# Mutational analysis of a nanobody designed against a DUF402 protein

The target is a DUF402 domain-containing protein from Coprobacillaceae, and the sequence used here may be a single domain of it. The binder is a nanobody of 113 residues.

Target sequence: MYDFRFDTKLMQSFVGLQITSYKCTDTITEMVDIQIGDNVYCLINEYEELDYFLLENENTVYRISDSYRNGPDNTQITVNVNQIISKVILLNEHIVLEKNDRISYDVWDTKAIIFSLNDYELCFIKEDCWFSEKIEILKGKDLLNHIFDEQGILDDFIDMKDGMAELNNEIVVFI

Starting nanobody: DVQLVESGGGLVQPGGSLRLSCAASESKLMLRTLAWYRQGPGEQRELVAVINSKGRTYYADSVKGRFTISRDNAKNMVYLLMSNLRPEDTAVYYCNRISKRPWGQGTQVTVSS

Predicted starting complex, target first:
């Protein structure tokens, strides 16, 4: 079992800090740099090859790091926010695939992070399930209800003769 | 509004080939992971092939080695080249963003003698 969920101590530390700005190329982007408090955090959704039996190992892992993962990207724009984080919400996913009576995939990851701000929520979410190297940026209210879609994901699991797929969501709130 | 429109279906003999087309109404759709699905008579819809914005692909086991998904970002097009077609490939084929609804009208493929 792999566990790529965002660090809970880090998430708790964001509450009460200001998001000053973030940098992206578009609302669908490969990378986001977010200035939170005195630090810059990089959100990236990148291809990762996992060591599993009977491997269909095409997984993207959503990561957050205070270490810069650069290439310069001259097409990035800066979006100013200048608001205090009142709440952080993680949407985590656990996907288990079985094939030929063996687990072929067993991964926990973070699908989305939502920052509650004064006037709106700001969400950074994997563009799709585990196959995209993109992040989508959403602004609005009540975003958790709009991004939560179990049925579409379950319908898309690979046809696995004699196989099984399970998906479980976990919502974690930091106030 | 944003649309993905399928075309290129038809009647073909077993062993034949056919290329399906999917036209995106906006270039921003080409930033998405796009997929072909199919639904045969009396069957549930199934995922056939996937292509992400960087050109990585995935295929259902039933079509591996026979079908090829591709994209042309300059033309806002996604294609499904189907080769060595079998009667069990008979279905309505749909193009959409992966895991998204609703699906469009689709394009009928019939593989028959």
């Amino acid at each position: 079992m792999y566990d790529f969920r965002f660090d809970t101590k880090l998430m708790q530390s964001f509450v009460g800090l200001q998001i000053t700005s973030y940098k992206c190329t578009d609302t669908i982007t490969e990378m986001v740099d977010i200035q939170i408090g005195d630090n810059v955090y990089c959100l990236i959704n990148e291809y990762e090859e996992l060591d599993y039996f009977l491997l269909e190992n095409e997984n993207t892992v959503y990561r957050i790091s205070d270490s810069y993962r650069n290439g310069p990207d001259n097409t990035q724009i800066t979006v100013n926010v200048n608001q205090i984080i009142s709440k952080v919400i993680l949407l985590n996913e656990h996907i288990v695939l079985e094939k030929n009576d063996r687990i072929s995939y067993d991964v926990w990851d973070t699908k989305a992070i939502i920052f509650s701000l004064n006037d709106y929520e700001l969400c950074f979410i994997k563009e799709d399930c585990w196959f995209s190297e993109k992040i989508e940026i959403l602004k609005g209210k009540d975003l958790l209800n709009h991004i939560f879609d179990e049925q579409g994901i379950l319908d898309d699991f690979i046809d696995m003769k004699d196989g099984m797929a399970e998906l479980n969501n976990e919502i974690v709130v930091f106030i | 509004d944003v649309q993905l429109v399928e075309s290129g279906g038809g009647l073909v003999q077993p062993g034949g080939s056919l290329r399906l087309s999917c036209a995106a109404s906006e270039s921003k759709l080409m930033l998405r992971t796009l997929a072909w699905y199919r639904q045969g008579p009396g069957e549930q819809r199934e995922l056939v092939a996937v292509i992400n914005s960087k050109g990585r692909t995935y295929y259902a086991d039933s079509v591996k080695g026979r079908f090829t998904i591709s994209r042309d970002n300059a033309k806002n097009m996604v294609y499904l080249l189907m080769s060595n077609l079998r009667p069990e490939d008979t279905a309505v084929y749909y193009c959409n963003r992966i895991s998204k609804r609703p699906w469009g009208q689709g394009t009928q493929v019939t593989v028959s003698s």

The site is largely acidic. It includes a loop running from target Glu127 to Lys134, which displays Trp130 and Phe131, together with Ile28 and Glu30 on another loop, Tyr47 and Glu136 on strands, and the helical Asp155 and Asp156. Residues are numbered sequentially along each chain, without an antibody numbering scheme.

All structures and outcomes here are computed predictions, not laboratory measurements. Each design is compared with the parent sequence, the best found up to that point.

## I51Y and R101I

With I51Y in CDR2 and R101I in CDR3, computed binding goes down sharply. Binder Ile51 has no stable target contact, whereas Arg101 forms a salt bridge with target Asp155 that isoleucine cannot reproduce. The complex can no longer be modelled reliably, so the responsible mutation is uncertain.

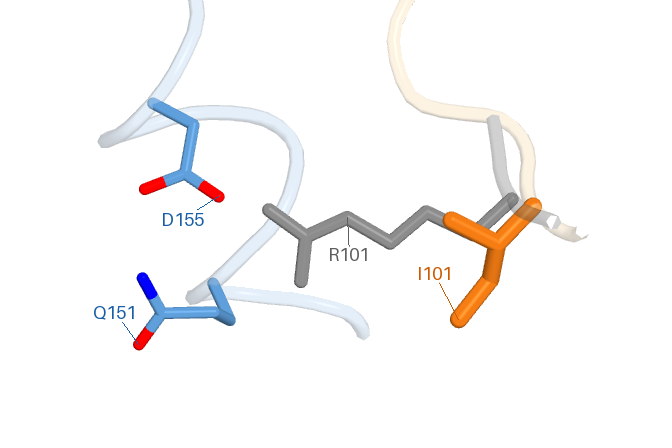
R101I, overlaid on the parent pose near target Gln151 and Asp155, with the old side chain gray, the new one orange and target residues blue. The close-ups each come from a single predicted structure, whose polar contacts are dashed; the text goes by what most predictions agree on, which may be fewer bonds.

## R56H

The CDR2 mutation R56H leaves predicted affinity essentially unchanged. Arginine lies against target Tyr47 and pairs with Glu133; histidine gives up that salt bridge but hydrogen-bonds to Tyr47 and touches both it and Phe131. The exchange appears to balance, and the parent sequence is kept.

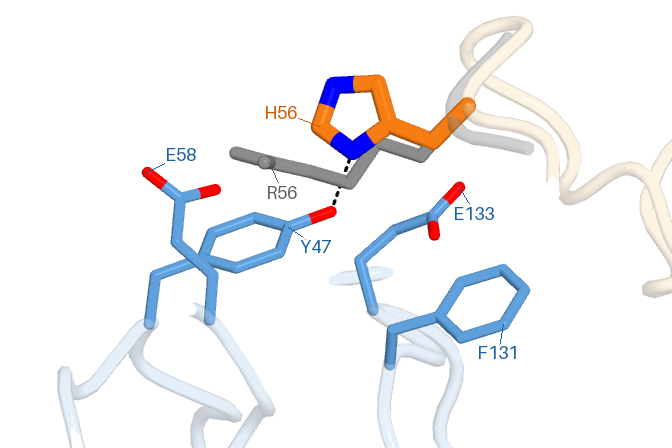
R56H with target Tyr47, Glu58, Phe131 and Glu133.

## R32Y and I98F

Combining R32Y in CDR1 with I98F in CDR3 gives a design predicted to bind more tightly. Tyrosine keeps the contact with target Ile28 and replaces salt bridges to Glu127 and Glu136 with packing and a hydrogen bond at Glu136. Binder Ile98 only grazes the surface, but the larger phenylalanine rests against target Asp128, Cys129, Trp130 and Asp156. Either ring may contribute, and both enter the parent sequence.

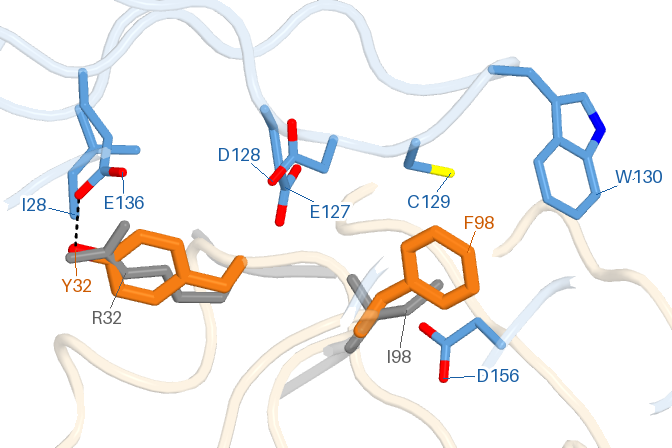
R32Y and I98F with target Ile28, Trp130, Glu136 and Asp156.

## Y32F and V50L

The design carrying Y32F and the CDR2 mutation V50L scores below the parent sequence. Phenylalanine still covers target Ile28 but has no hydroxyl to offer Glu136. Leucine, like valine, contacts target Phe131, while binder Tyr58 loses touch with target Trp130. The missing hydrogen bond is a plausible cost, although leucine may share the responsibility.

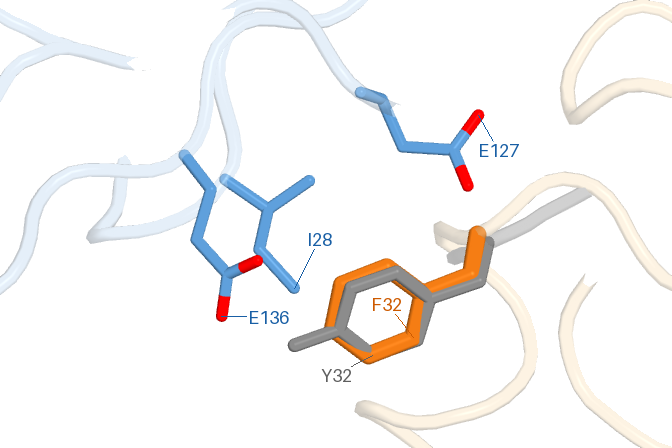
Y32F with target Ile28, Glu127 and Glu136.

## Y32R and S99G

Predicted affinity falls when Y32R is paired with S99G in CDR3. The restored arginine meets target Ile28 and forms a salt bridge with Glu136. Glycine loses the backbone hydrogen bond from binder Ser99 to target Asp156 and merely brushes Ile153. Loss of the aromatic ring or a more flexible CDR3 could account for the decline.

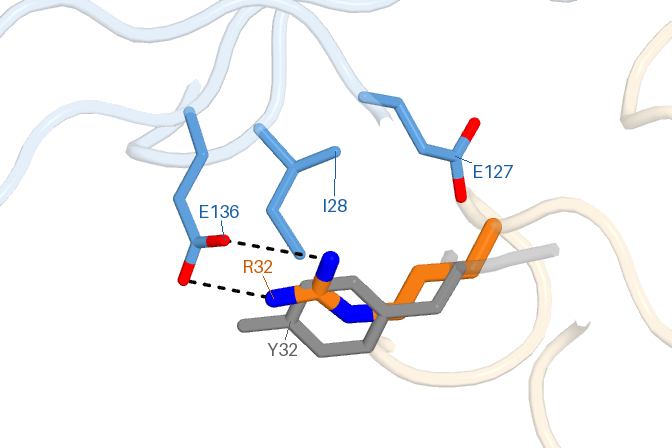
Y32R with target Ile28, Glu127 and Glu136.

## K28M and Y58G

K28M in CDR1 and Y58G in CDR2 together score far below the parent sequence. Binder Lys28 hydrogen-bonds to target Thr27 and touches Ile28, while binder Tyr58 covers target Trp130 and Phe131. Methionine lacks the amino group and glycine has no side chain, so both anchors are probably weakened, but no dependable binding mode emerges to confirm this.

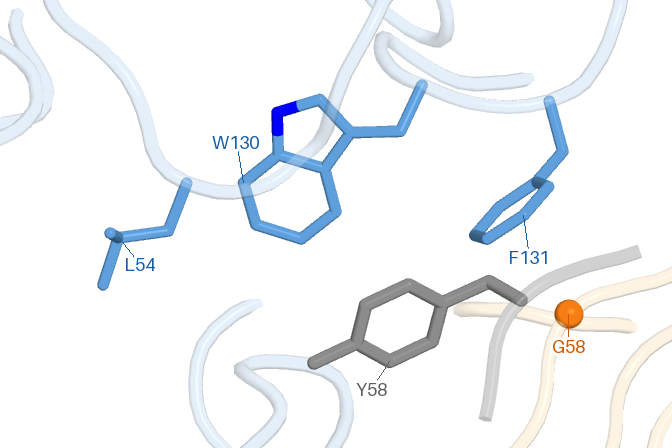
Y58G with target Leu54, Trp130 and Phe131.

## K54R and Y58R

Computed binding goes up with the CDR2 mutations K54R and Y58R. Binder Arg54 retains the lysine's salt bridges to target Glu30 and Glu133 and adds packing against Glu133. Binder Arg58 preserves contact with target Trp130 and Phe131, reaches Leu55, and engages Glu58 through a salt bridge and a hydrogen bond to its backbone. Arginine's long chain and flat, charged tip seem suited to aromatic rings bordered by acids. The pair is carried forward.

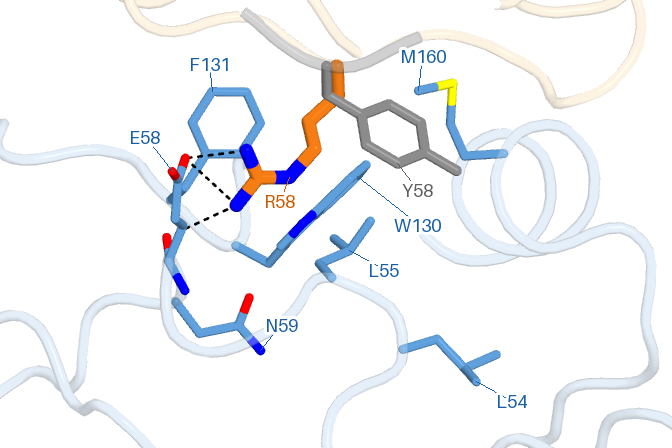
Y58R with target Leu55, Glu58, Trp130 and Phe131.

## L31N

On its own, L31N in CDR1 makes predicted affinity rise. Asparagine touches target Ile28 just as leucine does; elsewhere, binder Asp61 gains contact with target Asp159 and binder Ser99 loses its backbone bond to target Asp156. These changes do not explain the gain, though a polar residue may suit the charged surroundings. Asn31 joins the parent sequence.

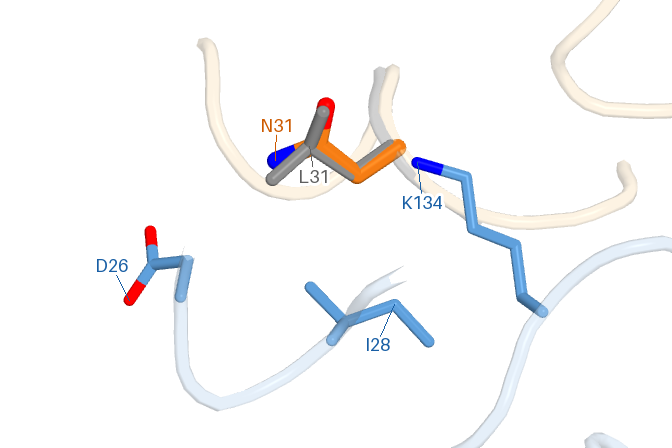
L31N with target Asp26, Ile28 and Lys134.

## Y32P

The single mutation Y32P is predicted to bind far more weakly. In the parent, the tyrosine lies against target Ile28 and Glu127 and hydrogen-bonds to Glu136. Proline lacks both its reach and its hydroxyl, and may also distort CDR1. The placement of the mutant on the target is uncertain.

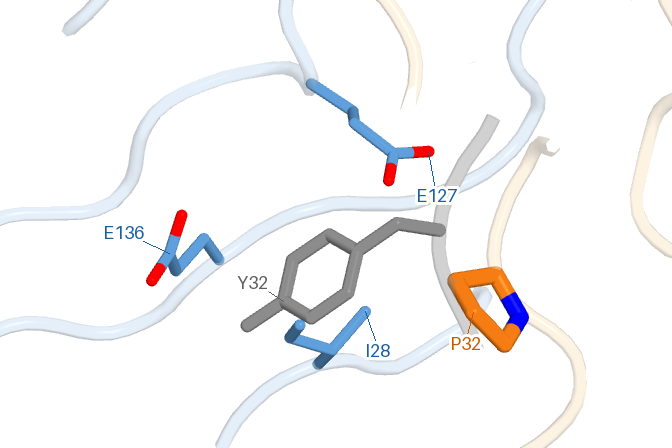
Y32P with target Ile28, Glu127 and Glu136.

## R54E and R58K

When R54E accompanies R58K, predicted affinity falls steeply. Binder Glu54 brings a negative charge close to target Glu30 and Glu133, where arginine formed salt bridges. Binder Lys58 still contacts target Trp130 and Phe131 but loses the hydrogen bond to the Glu58 backbone. Repulsion is the likeliest explanation, although the mutations are not tested separately.

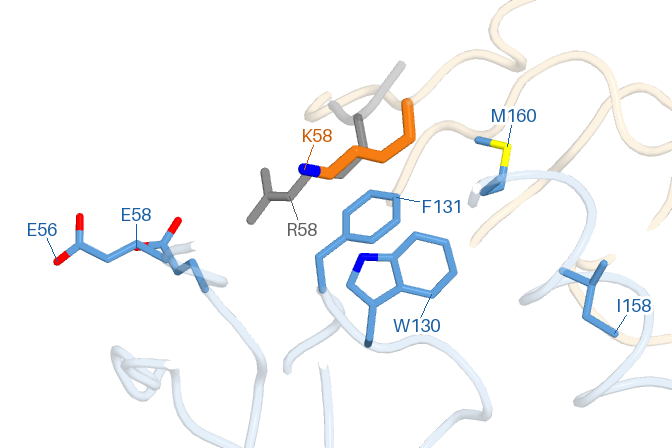
R58K with target Glu58, Trp130 and Phe131.

## Y32R and R54H

Y32R together with R54H scores well below the parent sequence. Binder Arg32 keeps the packing on target Ile28 and Glu127 and pairs with Glu136, so its contacts reveal no obvious defect. Binder His54 reaches target Glu30 and Glu133 through hydrogen bonds instead of salt bridges. Since histidine is mostly neutral, the loss of charge there may matter.

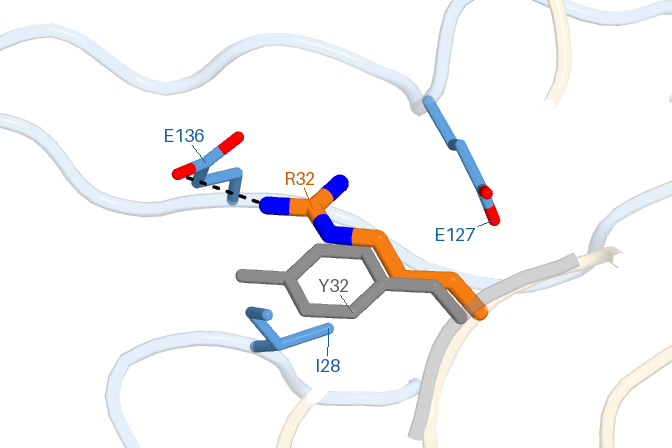
Y32R with target Ile28, Glu127 and Glu136.

## N52F and R56W

Introducing N52F and R56W into CDR2 sends computed binding far down. Binder Asn52 hydrogen-bonds to target Tyr47, Glu133 and the backbone of Phe131, while binder Arg56 contacts both target rings and pairs with Glu58. Bulky aromatic replacements may disrupt this polar network and crowd the site, but the modelled complex is too uncertain to show how.

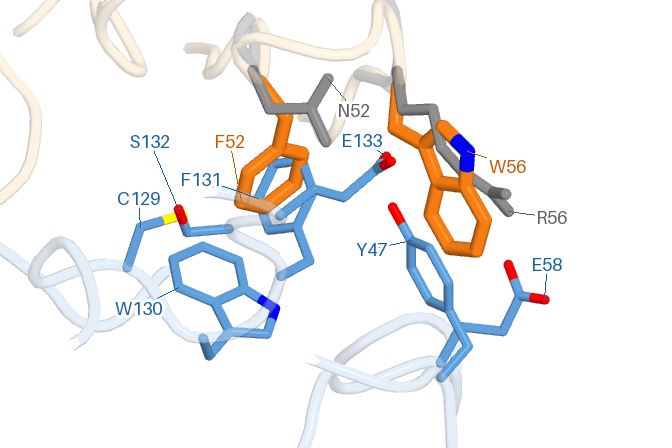
N52F and R56W, overlaid on the parent pose near target Tyr47, Glu58, Phe131 and Glu133.

## S99N and R101K

A design with S99N and R101K in CDR3 scores about level with the parent sequence. Asparagine keeps the serine's hydrogen bond to target Asp128 and adds packing there and at Gly152. Lysine loses the arginine's salt bridge to target Asp155 and hardly reaches Gln151. The effects may cancel or both be small, and neither mutation is retained.

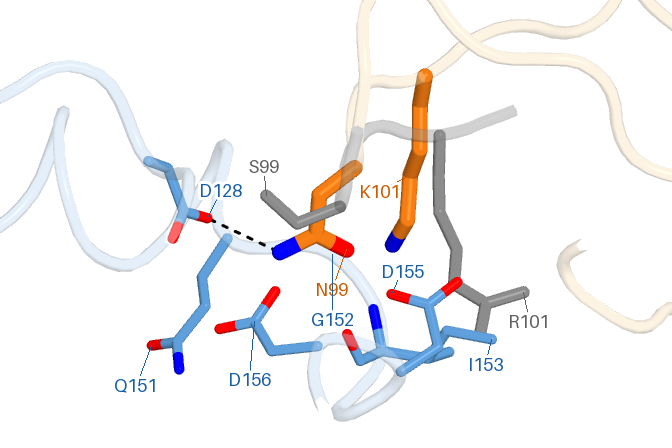
S99N and R101K with target Asp128, Gln151, Gly152 and Asp155.

## N31Y and T33I

The CDR1 pair N31Y and T33I is predicted to bind much more weakly, and no trustworthy complex is obtained. Binder Asn31 sits against target Ile28, where tyrosine may be too large. Binder Thr33 touches target Cys129 and hydrogen-bonds to Glu127 through both backbone and side chain. Isoleucine would remove that hydroxyl and put a hydrocarbon group beside the acid.

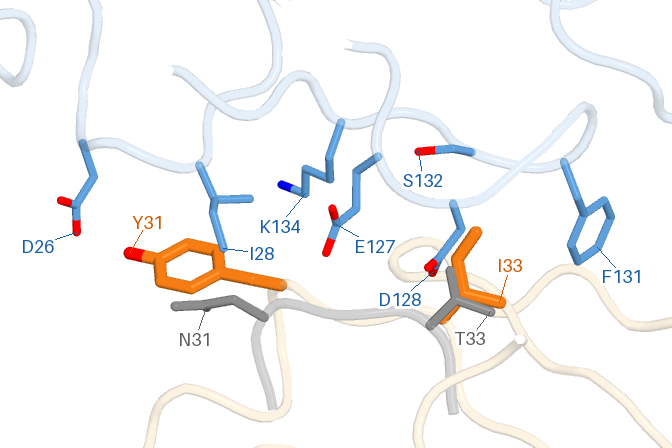
N31Y and T33I with target Ile28, Glu127 and Lys134.

## N31Q and T33S

With N31Q and T33S, the nanobody scores above the parent sequence. Glutamine, one methylene longer than asparagine, maintains contact with target Ile28 and adds a hydrogen bond to Lys134. Serine preserves the threonine's contacts with target Glu127 and Cys129, and binder Val50 now touches target Trp130. The new hydrogen bond may explain the gain, though its contribution is not isolated. Both mutations are adopted.

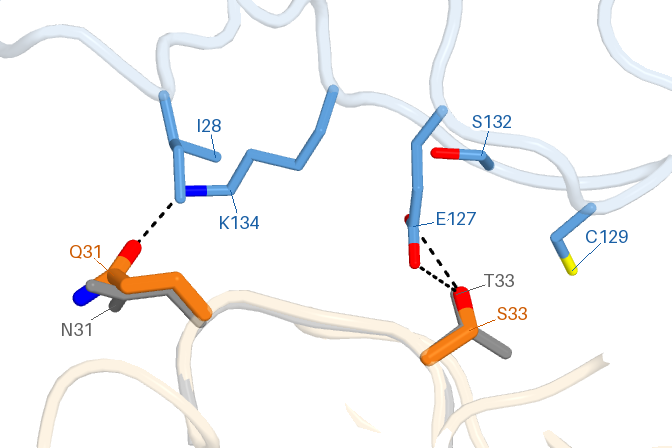
N31Q and T33S with target Ile28, Glu127, Cys129 and Lys134.

## Y32N and R58I

Predicted affinity falls markedly with Y32N and R58I. Binder Asn32 hydrogen-bonds to target Glu127 and Glu136 but leaves Ile28. Binder Ile58 stays on target Trp130 and Phe131 but loses Asn57 and the bond to the Glu58 backbone. Each replacement apparently performs only part of its predecessor's combined polar and nonpolar role.

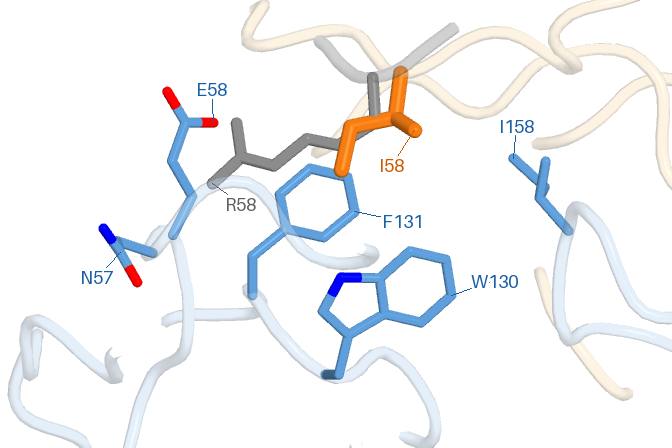
R58I with target Asn57, Glu58, Trp130 and Phe131.

## Y32L and F98W

For Y32L combined with F98W, computed binding goes down a long way. Leucine retains packing on target Ile28 and Glu127 but cannot hydrogen-bond to Glu136. Tryptophan keeps the phenylalanine's contacts and adds a bond to the backbone of target Asp128. However, binder Asn52 and Arg56 lose their hydrogen bonds to target Tyr47, suggesting that one or both mutations shift the wider interface.

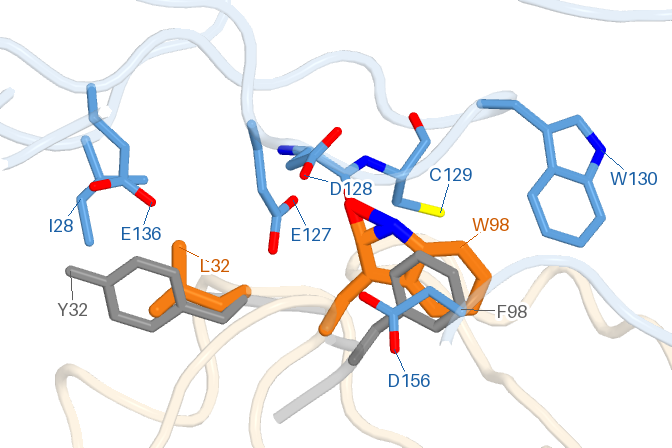
Y32L and F98W with target Ile28, Asp128, Trp130 and Glu136.

## N52I and F98Y

The design bearing N52I and F98Y is predicted to bind more weakly. Isoleucine touches target Phe131 and Ser132 but forfeits the asparagine's hydrogen bonds to Tyr47 and the Phe131 backbone. Tyrosine preserves the phenylalanine's packing and gains a bond to the backbone of target Asp156. The lost CDR2 bonds seem the more probable cause, although the added hydroxyl may also carry a cost.

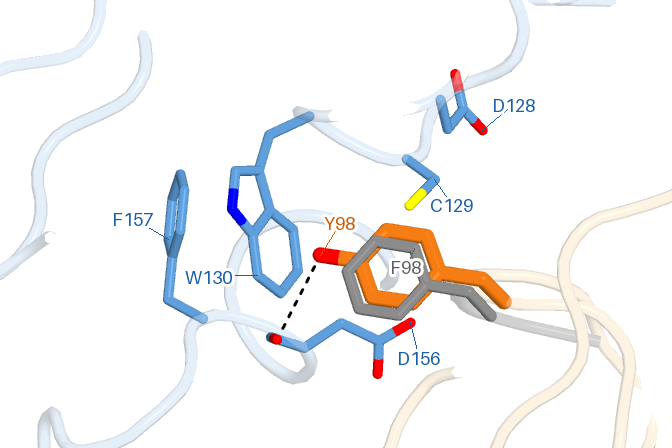
F98Y with target Asp128, Cys129, Trp130 and Asp156.

## The resulting nanobody and the target's preferences

The best design is the one produced by N31Q and T33S. It differs from the start by L31Q, R32Y, T33S, K54R, Y58R and I98F, is predicted to bind far more tightly, and has a confidently modelled interface.

Final sequence: DVQLVESGGGLVQPGGSLRLSCAASESKLMQYSLAWYRQGPGEQRELVAVINSRGRTRYADSVKGRFTISRDNAKNMVYLLMSNLRPEDTAVYYCNRFSKRPWGQGTQVTVSS

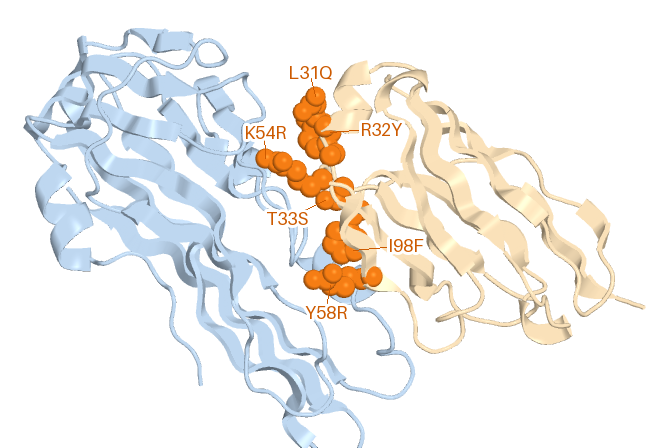
The whole final complex, with the target pale blue, the binder pale orange and side chains that differ from the start as orange spheres.

The predictions favor a binder that covers the target's exposed hydrophobic residues while satisfying the surrounding acids. In CDR1, they favor an amide at position 31 beside target Ile28, tyrosine at 32 spanning Ile28 and Glu136, and a small hydroxyl side chain at 33 facing Glu127.

In CDR2, the preferred arrangement has Asn52 bonding to target Tyr47 and the Phe131 backbone, a positive residue at 54 between target Glu30 and Glu133, and arginine at 58 across target Trp130 and Phe131. In CDR3, phenylalanine at 98 covers target Asp128 to Trp130 and Asp156. Binder position 56 tolerates histidine, and positions 99 and 101 jointly accept conservative changes.

The predictions disfavor proline at binder position 32, a negative charge at 54, glycine at 58, and hydrophobic replacements at 33 and 52. Of these, only the proline is tested alone, so the others remain inferences from paired mutations.